# Designing a minibinder against a barley jacalin-type lectin domain

The target was a jacalin-type lectin domain-containing protein from barley, *Hordeum vulgare* subsp. *vulgare*. Domains of this family are best known for binding sugars.

Target sequence: MSKPVKIGLWGGVGGQPRDVKHAPHRLARVEISGADAIHSIKFTYEDHAGDQHVEGAWGAPSGNKHTLDLEDTEYVTEISGTYGRWGSVSSIVTSLKFVTNNGQTIECGSAGSGGSFHVPVTHGGQITGFFGRVGDLIDAIGIYVLP

The site was a patch of strands and loops. Val5, Lys6, Ile7, Tyr83, Ser116 to Pro120, Phe131, Val145 and Leu146 lay in strands, while Ser2 to Pro4, Gly8 to Trp10, Val121, Gly125 and Pro147 lay in loops. It was therefore largely hydrophobic, with two lysines and some exposed backbone.

The binder was a 69-residue minibinder that met this patch with its second and third helices.

Starting binder sequence: DEYKEENKKLEKELDEMLEKLKPFEDAYNFILNQREMGYEDAEPGSKEEKVMLKIILQQAKQYLEKKEQ

Co-folded model of the target and the binder:
């Protein structure tokens, strides 16, 4: 039985840790909100048995809202984003973009002058869930990859 | 261990990239922590290990390219 692996964490050290309560095997839905930074993430995933679980909203939803609903054969194959200074906070997640195998995309936030990351997962793998650090916005984000 | 030989090659390549990253403490530590976390989730010689190593190696290359500019 395949087990998802954790990749990350990008962003800063503020906020509190957040993680899934079950190993995620399929991502069904992602909602992100933000303006100049990522304010929130909420996601629905399935565990190994196919049961659905909802995480979030992590953070304080506000600003522009973006929703990614994944069809039965659709999965997220790529995440990218930026992190860095936002106001008086030394590092948080400032932008995110998700890409699916069907070419659907969502993106939110504003790229700053800080760090960036880009993770294409192309060899039959998929992004199935998230973990991170969260306060009133998304301080840091990581991903679960199922091979 | 279907991916054993391929994963050994990926591990060697990652070790070489880590040596190049050593002068850049933040990038070096990030990649080390990634590898340590990945070994908790992936069995040696498995497909999970292959995917983890490929992603981590890609991240190491991205960091090195940024630092050498």
């Amino acid at each position: 039985m395949s087990k998802p692996v954790k990749i990350g964490l990008w962003g800063g050290v503020g906020g509190q840790p957040r993680d899934v309560k079950h190993a995620p095997h399929r991502l069904a839905r992602v909602e992100i909100s933000g303006a100049d930074a990522i304010h929130s993430i909420k996601f629905t995933y399935e565990d190994h048995a196919g049961d659905q679980h909802v995480e979030g909203a992590w953070g304080a939803p506000s600003g522009n809202k973006h929703t990614l609903d994944l069809e039965d054969t659709e999965y997220v194959t790529e995440i990218s984003g930026t992190y860095g200074r936002w106001g008086s906070v030394s590092s948080i997640v400032t932008s995110l973009k998700f890409v699916t195998n069907n070419g659907q995309t969502i993106e939110c936030g504003s790229a700053g002058s800080g760090g960036s990351f880009h993770v294409p997962v192309t060899h039959g793998g998929q992004i199935t869930g998230f973990f991170g650090r969260v306060g009133d916005l998304i301080d840091a984000i990581g991903i679960y990859v199922l091979p | 261990d279907e991916y054993k030989e391929e994963n050994k090659k990926l591990e060697k390549e990652l070790d070489e990239m880590l040596e190049k990253l050593k002068p850049f403490e933040d990038a070096y530590n990030f990649i080390l922590n990634q590898r340590e976390m990945g070994y908790e989730d992936a069995e040696p010689g498995s497909k999970e290990e292959k995917v983890m190593l490929k992603i981590i190696l890609q991240q190491a290359k991205q960091y090195l390219e940024k630092k050498e500019q």

Both the structures and the verdicts on binding were computed, and no experiment stands behind any of them. Each mutant was compared with the incumbent, the best design so far.

## Mutant 1: E48R/I55T

This double mutant ranked far lower than the starting design, which stayed the incumbent. Both positions were on helix 3. Glu48's side chain had hydrogen-bonded to the backbone of the target's Lys3 and touched Val5 and Pro147, while Ile55 had packed against Ile7 and Val145. The model could not place the mutant reliably, so its new contacts are unknown. Arginine near Lys3 set like charges close together, and threonine offered less hydrophobic surface; either may have hurt.

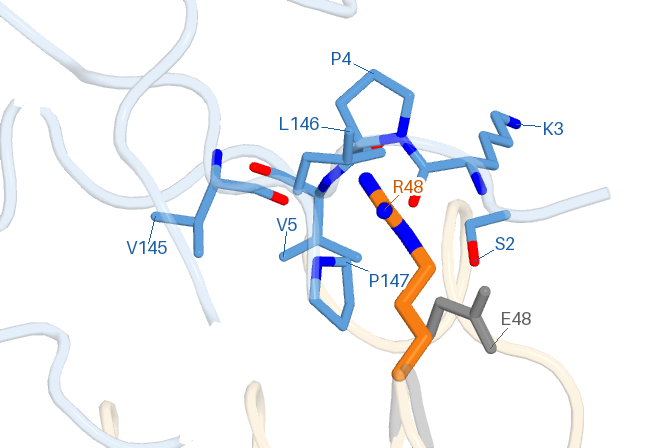
Close-up of E48R laid onto the earlier design's pose, with the old side chain gray, the new one orange, and target residues including Lys3, Val5 and Pro147 blue. Throughout, dashed lines are the polar contacts of just the one model drawn; the text counts only contacts that most of the models share.

## Mutant 2: Q34F

With this single mutation on helix 2, predicted binding was far weaker, and the incumbent stood. Gln34 had lain against the target's Ile7 and Gly8, with a side-chain hydrogen bond to the backbone of Gly8. Phenylalanine cannot make that bond, which may have mattered, but no dependable pose emerged to show what it did instead.

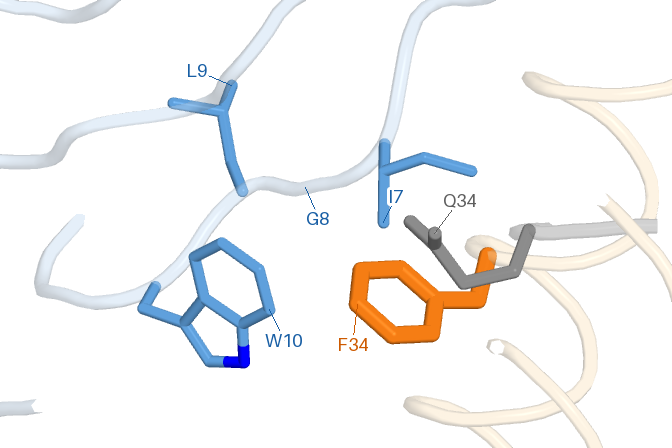
Close-up of Q34F, with the target's Ile7, Gly8, Leu9 and Trp10.

## Mutant 3: F30Y/K66A

The pair was a far poorer predicted binder, so neither mutation was kept. On helix 2, Phe30 had packed on the target's Gly8 and Trp10. Near the far end of helix 3, Lys66 had hydrogen-bonded to Ser116, both to its backbone and to its side chain. Alanine could form neither bond, a likely cost, though the mutations were never separated and the mutant's placement was uncertain.

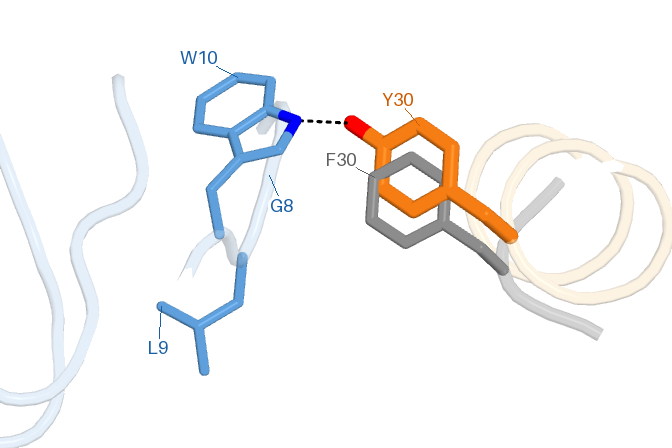
Close-up of F30Y, with the target's Gly8, Leu9 and Trp10.

## Mutant 4: V51L

V51L scored above the starting design and became the incumbent. Val51, on helix 3, had touched only the target's Pro147. Leu51 reached Val121, Val145, Leu146 and Pro147, and nearby Met52 gained contact with Val5. There were losses too: Glu48's bond to the Lys3 backbone and Gln58's contact with Pro120. The simplest inference is that a larger hydrophobic side chain suited this greasy part of the target.

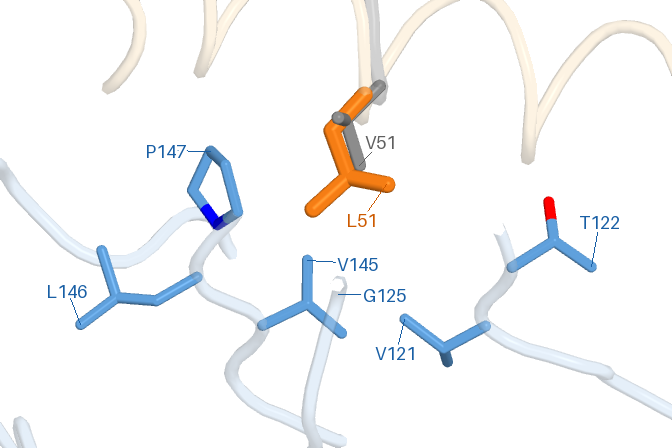
Close-up of V51L, with target residues including Val121, Val145, Leu146 and Pro147.

## Mutant 5: D41T/E48S

Predicted binding was stronger again, and both mutations joined V51L in the incumbent. Asp41, on helix 2, had formed a salt bridge with the target's Lys3 and packed on Lys3 and Val5. Thr41 instead packed on Val5 and Lys6, and its side chain hydrogen-bonded to the Lys6 backbone. At position 48, glutamate had bonded to Ser2 and packed on Ser2 and Pro147; serine kept Pro147 and bonded to the Lys3 backbone.

Phe30, Gln34 and Met37 each lost a contact with Gly8 or Ile7. Small hydroxyl side chains may have suited the exposed backbone here, even at the cost of negative charge near lysines. The two mutations share the credit.

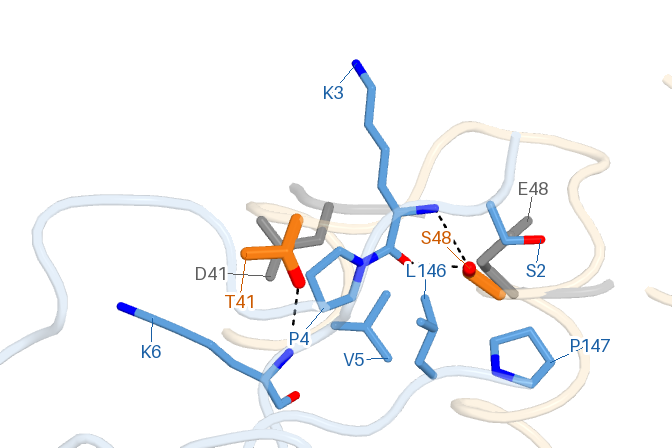
Close-up of E48S and D41T, with target residues including Ser2, Lys3, Val5, Lys6 and Pro147.

## Mutant 6: E43D/Y63D

This mutant scored far below the incumbent, which was unchanged. Both original residues had been marginal: Glu43, in a loop, grazed the target's Lys3, and Tyr63, on helix 3, lightly met Trp10, Tyr83 and Ser116. No reliable pose was found for the replacements. One possibility is that a negative charge at position 63 was unwelcome beside aromatic residues, but E43D was not tested alone.

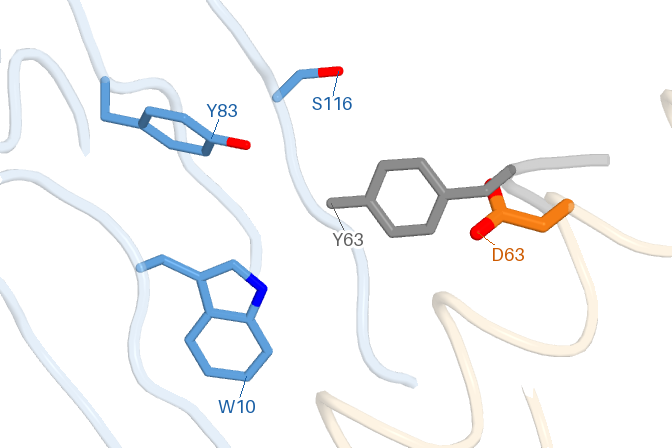
Close-up of Y63D laid onto the earlier design's pose, with the target's Trp10, Tyr83 and Ser116.

## Mutant 7: F30Q

Swapping phenylalanine for glutamine on helix 2 gave a better predicted binder, and F30Q was carried forward. Phe30 had by now packed only on the target's Trp10. Gln30 gave that up for a side-chain hydrogen bond to the backbone of Leu9, while Leu51 lost its contact with Val121. A polar side chain able to use exposed backbone was probably worth more here than the remaining ring contact.

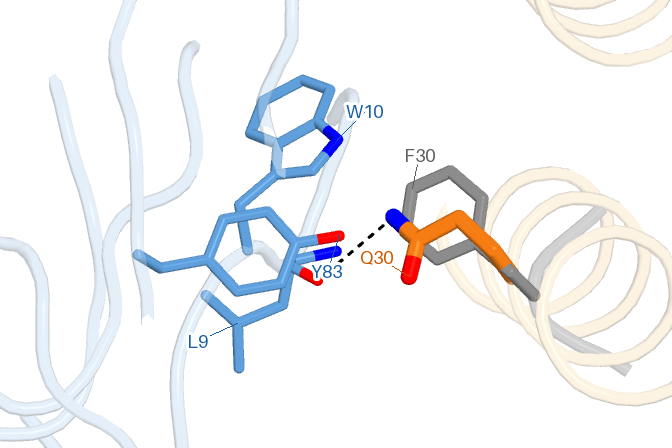
Close-up of F30Q, with the target's Leu9, Trp10 and Tyr83.

## Mutant 8: N33D/Q58T

The modelled interaction became far weaker, and the incumbent held. Asn33, on helix 2, had only grazed the target's Gly8, whereas Gln58, on helix 3, had packed on Pro120. Neither replacement kept a lasting contact. Thr41 also lost Val5, Ile55 lost Ile7, and Gln62 lost its hydrogen bond to the His118 backbone; Leu51 regained Val121. Threonine is shorter than glutamine, which may explain the loss of Pro120, but the blame cannot be divided between the two mutations.

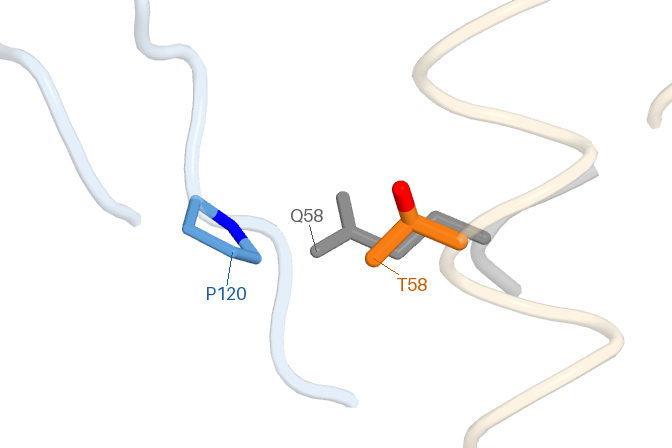
Close-up of Q58T, with the target's Pro120.

## Mutant 9: I56V

I56V ranked about level with the incumbent and was not adopted. Ile56, on helix 3, had only brushed the target's Ile7, and Val56 did the same. Met37 gained a contact with Leu9, without visible benefit to the ranking. Trimming a hydrophobic side chain that contributed so little probably changed little.

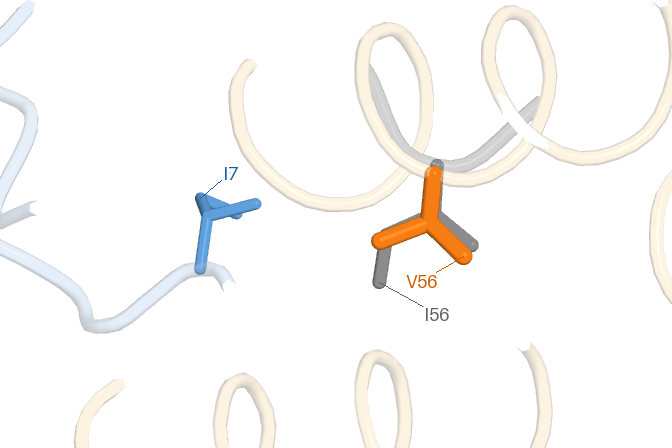
Close-up of I56V, with the target's Ile7.

## Mutant 10: L51W

Tryptophan at position 51 ranked far lower, leaving Leu51 in place. The leucine had packed on the target's Val145, Leu146 and Pro147. The mutant had no trustworthy pose, so the contacts cannot show what went wrong. Tryptophan is much bulkier than leucine, and it may simply have been too large for the space.

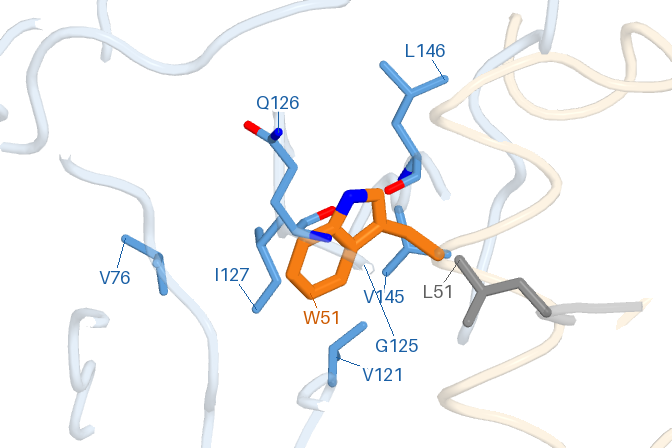
Close-up of L51W laid onto the earlier design's pose, with target residues including Val121, Val145 and Leu146.

## Mutant 11: S48E/L51V

Restoring the starting residues at these two helix 3 positions made a far poorer predicted binder, and the incumbent stayed. Ser48 had hydrogen-bonded to the Lys3 backbone and packed on Pro147; Leu51 had covered Val145, Leu146 and Pro147. The model gave no firm placement. Valine's smaller hydrophobic surface is a plausible part of the cause, in keeping with V51L, but S48E came with it.

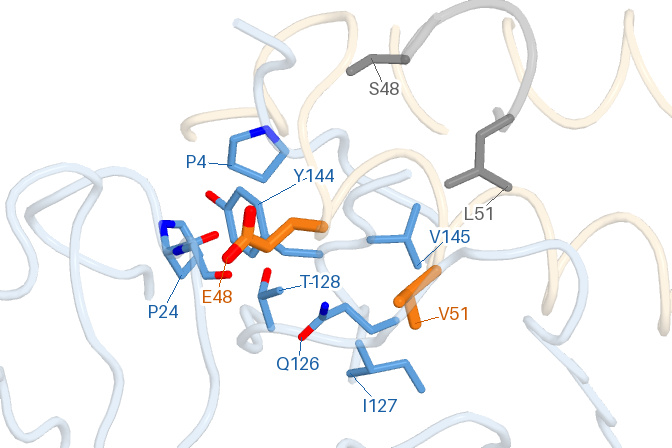
Close-up of L51V and S48E laid onto the earlier design's pose, with target residues including Pro4, Tyr144 and Val145.

## Mutant 12: M37L/Q62G

Here the score was essentially unchanged, and neither mutation was taken up. Leu37, on helix 2, kept Met37's packing on the target's Lys6 and Phe131 and added Gly8. On helix 3, Gly62 lost Gln62's hydrogen bond to the His118 backbone. Gln59 lost its own bond there, Lys66 lost one to Ser116, and Leu51 regained Val121. The gains may have offset the losses, but the contacts do not settle it.

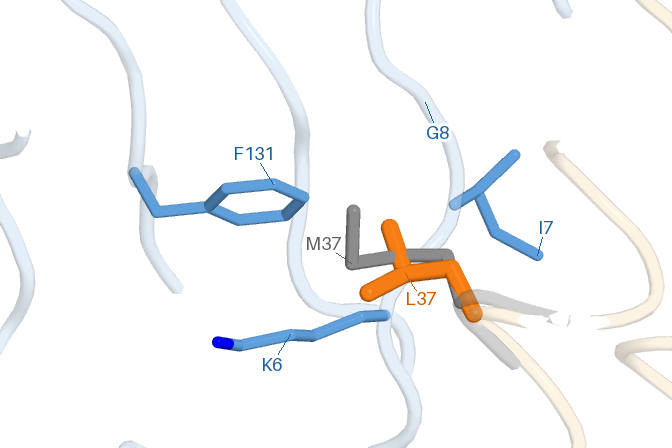
Close-up of M37L, with the target's Lys6, Ile7, Gly8 and Phe131.

## Mutant 13: L51V/M52F

Predicted binding fell far below the incumbent's, so both mutations were dropped. Leu51 had packed on the target's Val145, Leu146 and Pro147, and its neighbour Met52 on Val5 and Ile7. With no dependable pose, the replacements' contacts are unknown. Valine offered less surface and phenylalanine a rigid ring, and the pairing hides which mattered.

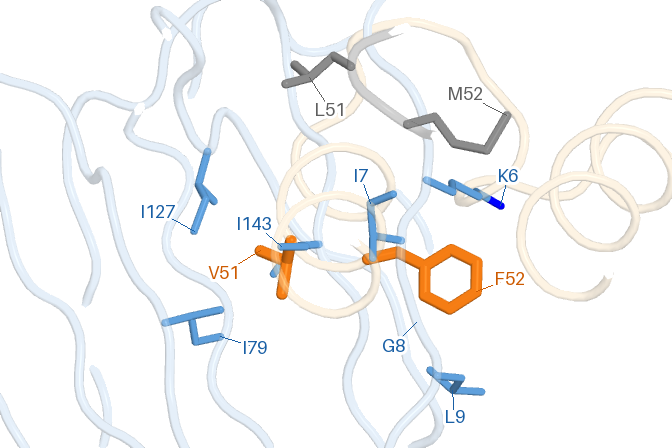
Close-up of L51V and M52F laid onto the earlier design's pose, with target residues including Lys6, Ile7, Gly8 and Leu9.

## Mutant 14: Q34F/Y63V

This mutant ranked higher and became the incumbent, with both mutations retained. Gln34 had packed only on the target's Gly8; Phe34 covered Gly8, Leu9 and Trp10. Tyr63 had lightly touched Trp10 and Ser116, and Val63 made no lasting contact. Gln30 moved its hydrogen bond from the Leu9 backbone to Tyr83, and Lys66 gained one to the Ser116 backbone.

Phenylalanine's aromatic surface probably suited Trp10. Q34F had failed in the starting design, where Phe30 was still present, so its value seems to depend on its surroundings; which difference mattered was not isolated.

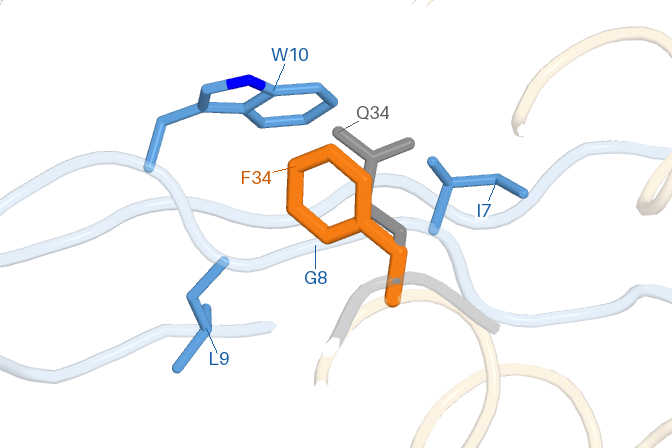
Close-up of Q34F, with the target's Ile7, Gly8, Leu9 and Trp10.

## Mutant 15: M37L/I56V

The combination scored level with the incumbent, which was kept. Leu37 held the same packing on the target's Lys6 and Phe131, and Val56 still only grazed Ile7. Glu40 lost its salt bridge with Lys6, yet the ranking hardly moved. Exchanging one hydrophobic side chain for a similar one was apparently tolerated at both positions.

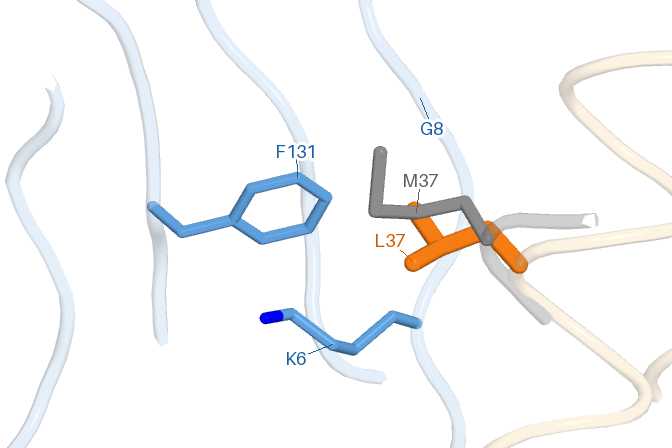
Close-up of M37L, with the target's Lys6, Gly8 and Phe131.

## Mutant 16: M52A

M52A was a far poorer predicted binder, and the incumbent survived. Met52, on helix 3, had packed on the target's Ile7; Ala52 touched Val5 instead. Leu51 regained Val121, while Glu40 lost its salt bridge with Lys6. Since that salt bridge had also vanished from the previous mutant at no clear cost, the loss of methionine's larger hydrophobic side chain is the likelier reason.

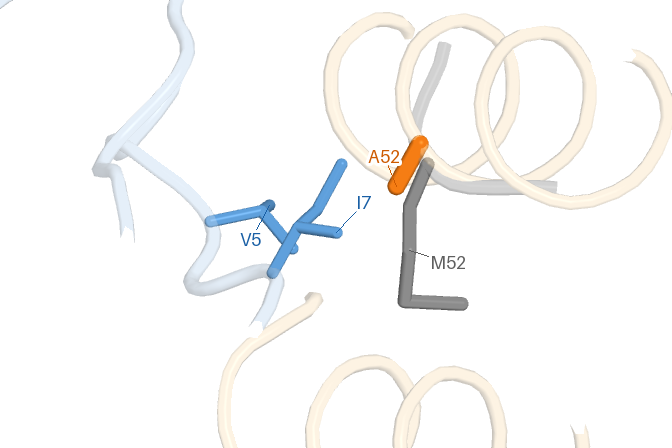
Close-up of M52A, with the target's Val5 and Ile7.

## The final design

The overall best was the design from mutant 14, carrying F30Q, Q34F, D41T, E48S, V51L and Y63V. It ranked far above the starting design, with a confidently predicted interface.

Final binder sequence: DEYKEENKKLEKELDEMLEKLKPFEDAYNQILNFREMGYETAEPGSKSEKLMLKIILQQAKQVLEKKEQ

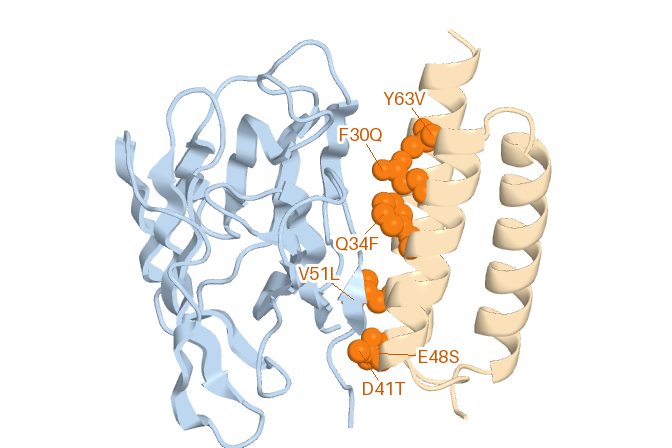
The whole final complex, with the target pale blue, the binder pale orange, and the side chains that differ from the start shown as orange spheres.

## What this target wants from a binder

The predictions favor a hydrophobic core on helix 3. Position 51 wants a mid-sized hydrophobic side chain: leucine outranked valine, and tryptophan fell far behind. Position 52 favors methionine over alanine; phenylalanine failed there too, but only alongside L51V. Ile55 packed on Ile7, Val121 and Val145 in the final model, and its one replacement, threonine, failed in company with E48R.

Around the target's Lys3 and Lys6, the predictions favor small hydroxyl side chains, Thr41 and Ser48, that can bond to exposed backbone, though these were adopted together. Arginine at 48 is best avoided, with the caveat that it was tested only in a pair.

Near Leu9, Trp10 and Tyr83, glutamine at 30 was favored over phenylalanine. Phenylalanine at 34 looks useful only in the later design, and Y63V arrived with it. Aspartate at 63 is a doubtful choice.

Towards Ser116 to Pro120, keeping Lys66 and Gln58 is the cautious course, since both mutants that replaced them ranked far lower, each with a second mutation. Positions 37 and 56 accepted similar hydrophobic side chains with little change, and Q62G was tolerated alongside M37L, so these look like poor places to seek large predicted gains.